User: The target is a primase-like DNA-binding domain-containing protein from Hyphomicrobium, possibly just one domain of it: MGDKVEELGWQVATFAADRLHPDEYSCVGSSAVWEAYLAWCRERHAVPLAFAVFHNEFEKVAEAVGMKRRQVGAHVNYDGVRVESTVTA

The starting design is a 64-residue minibinder: SARERRRRELEYALAFDIGARSLLVAYLEGLPGLSEEEREEIRRAIASASRKIAEVRRQLEALA

Predicted complex (target, then binder):
Amino acid sequence: MGDKVEELGWQVATFAADRLHPDEYSCVGSSAVWEAYLAWCRERHAVPLAFAVFHNEFEKVAEAVGMKRRQVGAHVNYDGVRVESTVTA
Amino acid sequence: SARERRRRELEYALAFDIGARSLLVAYLEGLPGLSEEEREEIRRAIASASRKIAEVRRQLEALA
């Protein structure tokens, strides 16, 4: 049960590298990040991680790349990043 | 100035891309149960991050 979650952290890092872009003047909410992750999973025909699992792994990614995490009430925002929507060619 | 702002944006992007690459390398080196297909996927992501780093460095040099 927990072993697969640890092995899937690399997928969250891969998602972030593909869909998040440094942008000092932007911020993105955790819900927008989650929606982008779900879209990314759909494109890969993959079953997404549960939200709590994704969020925990994403927090590790955010720290590694230097996003500024900011708690705003019940919401989390990440400063210095924009999220790419899925765009069909 | 626009030049100074551009330099700051590039330095921020460089740190971001370096952090992403480092995390992916740590996964590739540290996770023992990865299939060869999974390892190759991580390697492609590392290569992509490396290209982004090289491009940002070129742009910083052009501003120097």

Where do they meet?

Expert: The binder's first helix runs from the target's P22, E24 and Y25, across its L20, V61 and V65, to its helix bearing W10, A13 and A17. The binder's loop and second helix gather around target W10. All structures and outcomes here are computed predictions, plausible but untested by measurement.

User: Characterise the effect on binding of Y to E at binder position 12.

Expert: Predicted binding suffers badly. In the first helix, Y12 lies against target P22, E24 and G80 and hydrogen-bonds to the G80 backbone. Glutamate only grazes P22, and its charge probably sits poorly near target E24. The starting design remains the current lead.

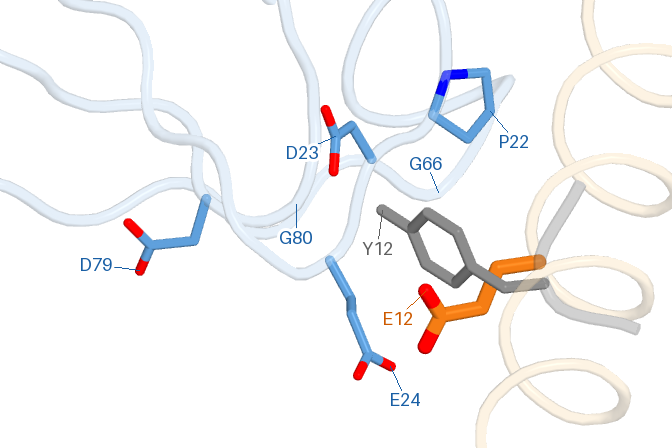
Y to E at position 12, with the old side chain gray, the new one orange, and target residues including P22, E24 and G80 blue. Each close-up shows one of several predicted models, with close polar atoms joined by dashes; some don't hold up in repeat predictions, and the text doesn't count them.

User: Tell me what R to L at position 5 does to affinity.

Expert: It raises predicted affinity, making this mutant the current lead. Both side chains rest on target Y25, and farther along the helix binder L24 gains contact with target T14. Leucine may suit the aromatic ring, but the contacts offer no clear explanation.

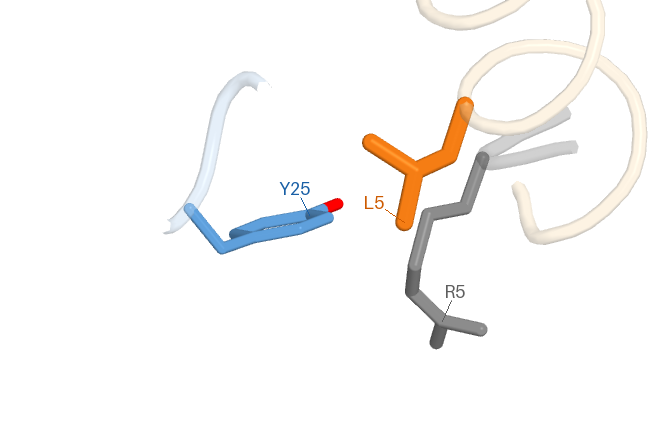
R to L at position 5, beside target Y25.

User: Is binding better or worse with R to A at position 8, Y to R at 12 and F to K at 16?

Expert: Much worse, the model predicts, with no reliable placement of the binder. Binder R8 only brushes target E24, but Y12 covers target P22 and G80, and F16 fills a hydrophobic patch including target L20, V65 and M67. Trading both rings for charges probably hurts, though the changes cannot be separated.

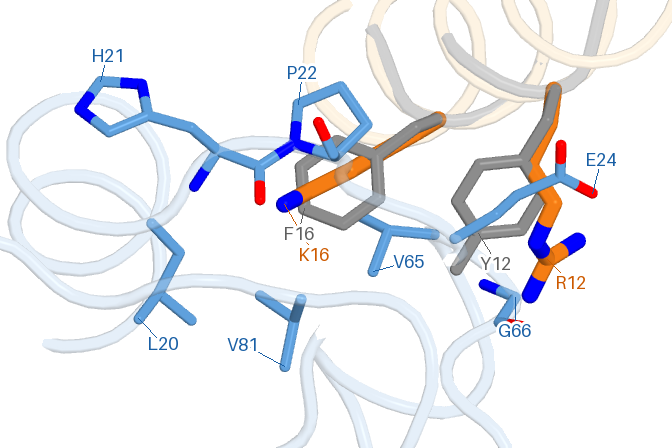
F to K at position 16 and Y to R at 12, overlaid on the earlier pose near target L20, P22 and V65.

User: Would the binder lose grip with F to W at position 16, D to Y at 17 and A to V at 49?

Expert: No, its modelled grip tightens, and all three changes enter the current lead. W16 retains target L20, P22 and V65 while giving up H21, M67 and V81. Y17 settles against target P22, which aspartate hardly reaches, and V49 gives the second helix a new contact with target A17. Added nonpolar coverage may explain the joint gain.

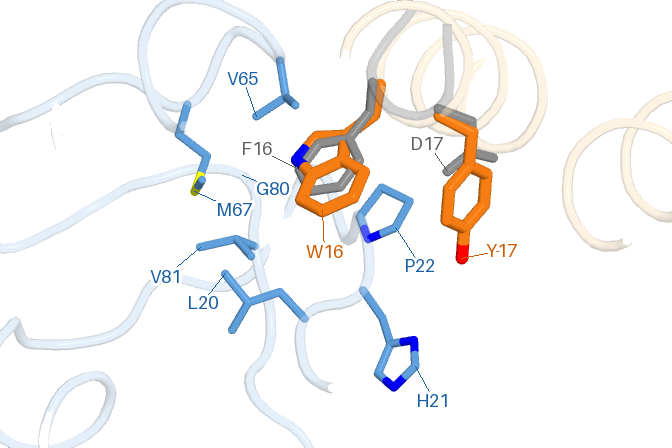
F to W at position 16 and D to Y at 17, near target L20, P22 and V65.

User: Characterise the effect of reverting L to R at position 5.

Expert: Computed binding is essentially unaltered, so L5 stays. Either residue leans on target Y25, and leucine's earlier advantage does not show in this background.

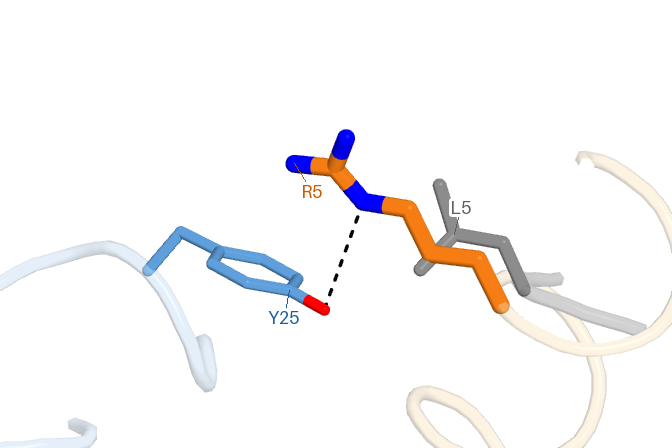
L to R at position 5, beside target Y25.

User: What do W to E at position 16, L to W at 23 and E to M at 41 do to affinity?

Expert: They lower predicted affinity sharply, leaving no dependable bound arrangement. Glutamate brings charge to the patch around target L20 and V65, tryptophan may crowd target A13, V61 and A64, and methionine cannot keep binder E41's salt bridge to target R44. Any of these could contribute.

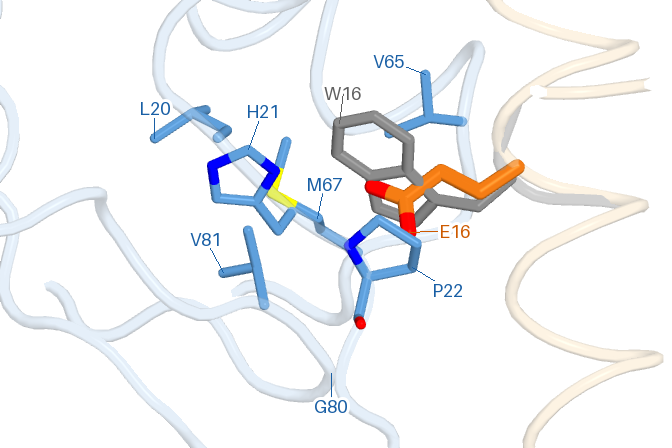
W to E at position 16, overlaid on the earlier pose near target L20, P22 and V65.

User: Does binding get better or worse with E to W at position 41, I to L at 42 and V to L at 49?

Expert: Worse, the predictions suggest. On the second helix, W41 touches target W10, T14, W40 and R44 but forfeits the salt bridge to R44. L42 and L49 still meet target W10 and A17 respectively, while binder A45 loses target T14. Broader contact may not repay the lost charge pairing or altered fit.

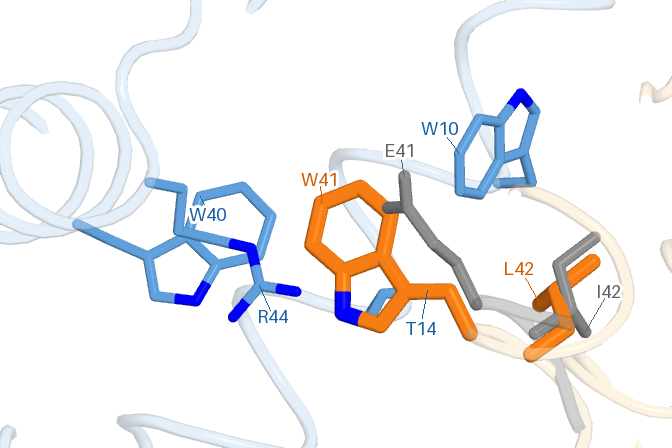
E to W at position 41 and I to L at 42, with target W10, T14, W40 and R44.

User: Would L to A at position 34, I to M at 42 and V to I at 49 cost it grip?

Expert: Yes, its grip is expected to loosen. Shortening loop residue L34 removes its steady contact with target W10, while M42 keeps W10 and I49 keeps target A17. The uncovered tryptophan is a plausible cause, though this mutant does not isolate it.

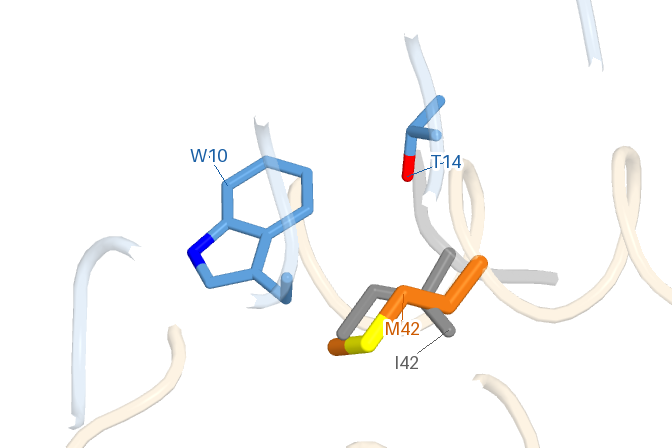
I to M at position 42, with target W10 and T14.

User: Characterise the effect of L to Y at position 23.

Expert: Modelled binding suffers greatly. Tyrosine keeps leucine's contacts with target A13, V61 and A64 and adds K60, while binder Y27 gains a hydrogen bond to target E57. These contacts do not explain the loss; perhaps the large, polar-tipped ring fits this nonpolar spot poorly.

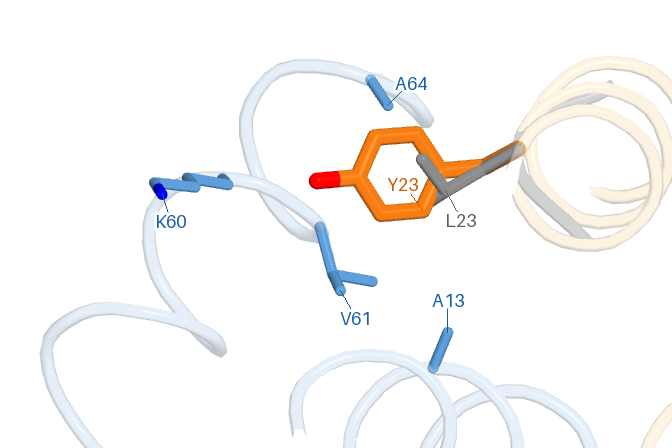
L to Y at position 23, among target A13, K60, V61 and A64.

User: Tell me what G to H at position 19, Y to M at 27 and L to Y at 34 do to affinity.

Expert: They lower computed affinity. H19 meets target V65, which glycine only skims, M27 retains target G9, W10 and A13, and Y34 stays against W10. However, binder L31 loses W10, hinting that the group around that ring fits less well.

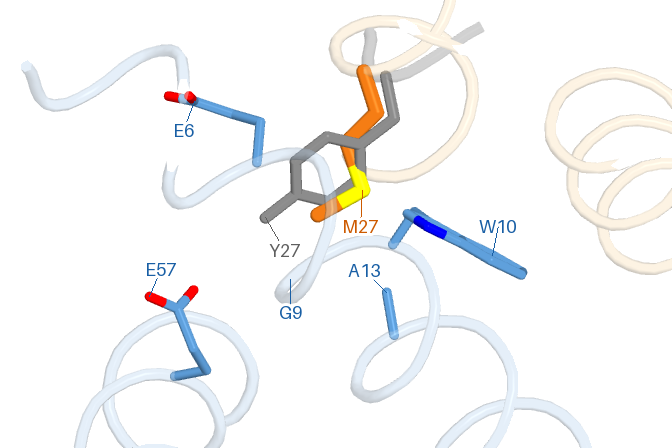
Y to M at position 27, near target G9, W10 and A13.

User: Is binding worse or better with E to Q at position 9, L to Q at 24 and Y to F at 27?

Expert: Worse, by prediction. Along the first helix, the contacts of E9 with target Y25 and L24 with target A13 fade to glancing ones, while F27 preserves those with target G9, W10 and A13. The glutamines look responsible, but the missing hydroxyl could matter too.

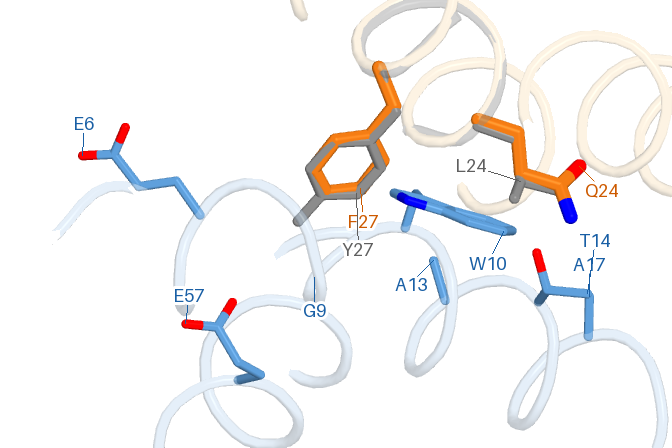
Y to F at position 27 and L to Q at 24, near target G9, W10, A13 and T14.

User: Would it lose grip with A to K at position 20, E to N at 38 and K to A at 52?

Expert: Yes, its predicted grip loosens drastically. Where alanine just grazes target V65, K20 contacts target A16, A17 and V65 and hydrogen-bonds to the backbone of target A16 and L20. N38 keeps target W10, and A52 loses a faint touch on target H21. Burying lysine's charge may cost more than those bonds return, although the other changes could share the blame.

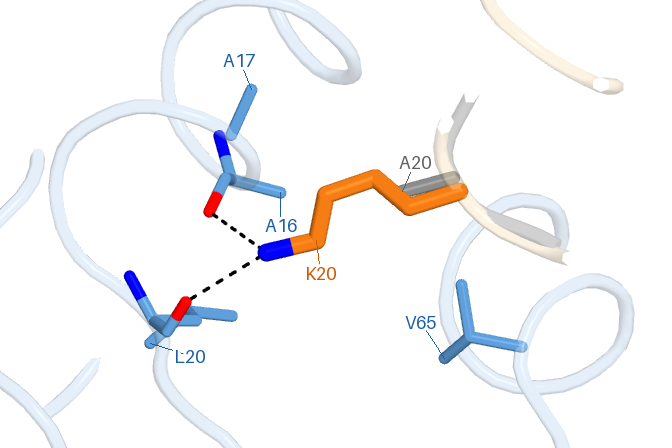
A to K at position 20, with target A16, A17, L20 and V65.

User: Characterise the effect of I to A at position 42.

Expert: Binding is predicted to suffer severely. Isoleucine presses against target W10, whereas alanine makes no lasting target contact. Target T14 also exchanges binder A45 for L24. This lone change suggests that W10 needs a substantial hydrophobic partner here.

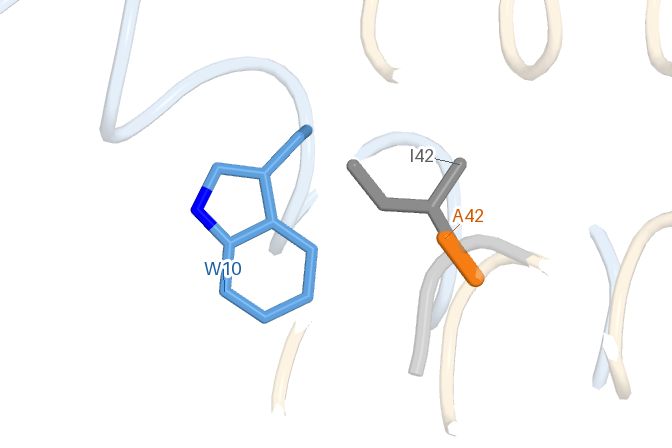
I to A at position 42, beside target W10.

User: What does Y to F at position 17 do to affinity?

Expert: It leaves expected affinity about the same, and the current lead keeps Y17. Both rings lie against target P22, so the hydroxyl appears dispensable.

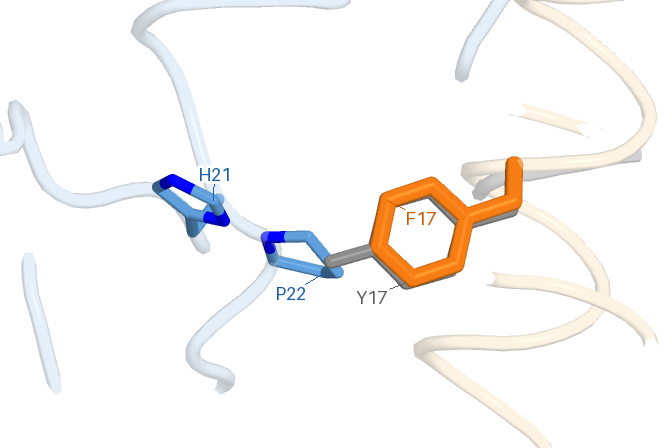
Y to F at position 17, beside target H21 and P22.

User: Does binding get better or worse with Y to I at position 17, L to E at 23 and I to T at 42?

Expert: Far worse in the model, which finds no convincing way to seat the binder. Position 17 loses its ring beside target P22, position 23 turns charged beside target A13, V61 and A64, and position 42 becomes smaller and more polar beside target W10. Several hydrophobic contacts probably weaken together.

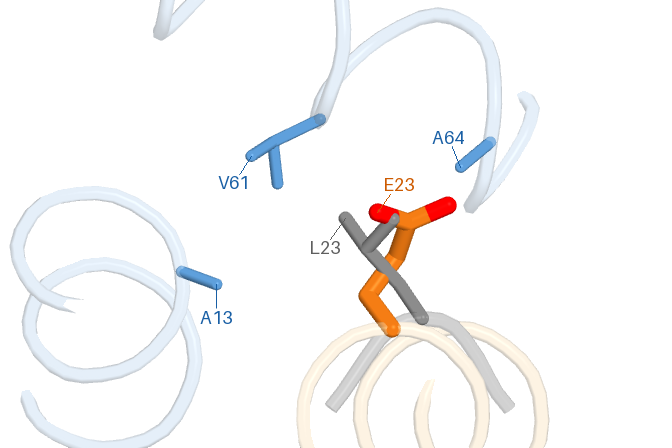
L to E at position 23, overlaid on the earlier pose near target A13, V61 and A64.

User: Would A to L at position 20 loosen its grip?

Expert: No, its computed grip tightens, and this mutant becomes the current lead. Alanine scarcely reaches target V65, while leucine extends from the first helix to target A13, A16, A17 and V65. It probably fills a nonpolar gap without the charge that lysine brings.

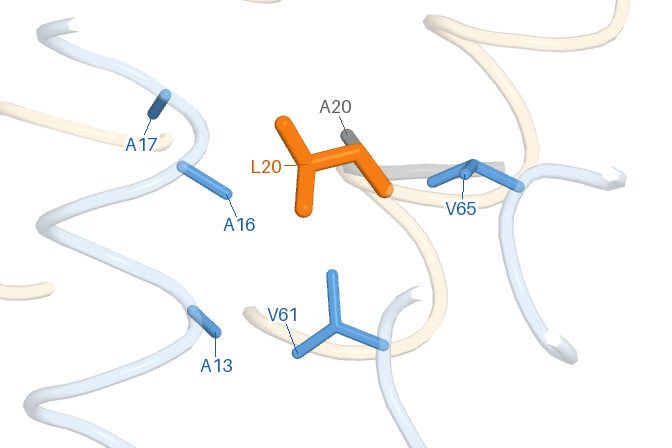
A to L at position 20, among target A13, A16, A17, V61 and V65.

User: Which design is best overall?

Expert: The current lead, with this sequence: SARELRRRELEYALAWYIGLRSLLVAYLEGLPGLSEEEREEIRRAIASVSRKIAEVRRQLEALA

It carries R to L at position 5, F to W at 16, D to Y at 17, A to L at 20 and A to V at 49. It is predicted to bind far better than the start, with a confidently modelled interface.

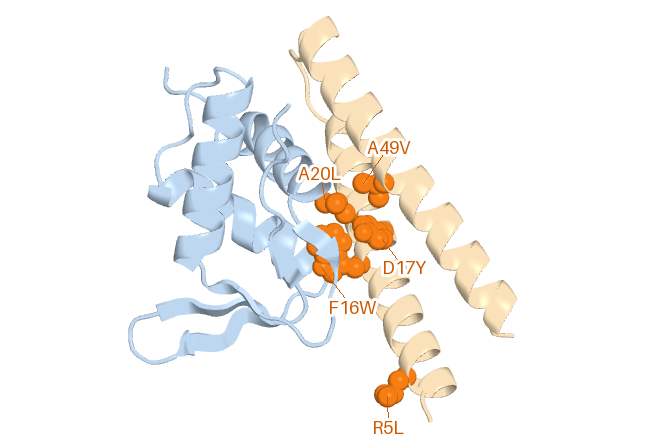
The whole final complex, with the target pale blue, the binder pale orange and side chains that differ from the start as orange spheres.

User: What does this target want from a binder?

Expert: The predictions favor a well-fitted hydrophobic stripe along the binder's first helix. That means aromatic rings at 12, 16 and 17 around target P22, with Y12 also bonding to the target's G80 backbone, and leucines at 20 and 23 between target A13 and the helix bearing V61 and V65. Position 17 accepts tyrosine or phenylalanine, and the preference at 5 depends on context.

They also favor surrounding target W10 with binder Y27, L31, L34 and I42, the last having the clearest support. Binder E41 paired with target R44, and V49 against target A17, look worth keeping, though that evidence comes from combined changes.

They argue against charges at 12, 16, 20 or 23, a bulky ring at 23, and a small residue at 42. Extra contacts alone do not ensure better predicted binding; size and polarity seem to need to match the site as well.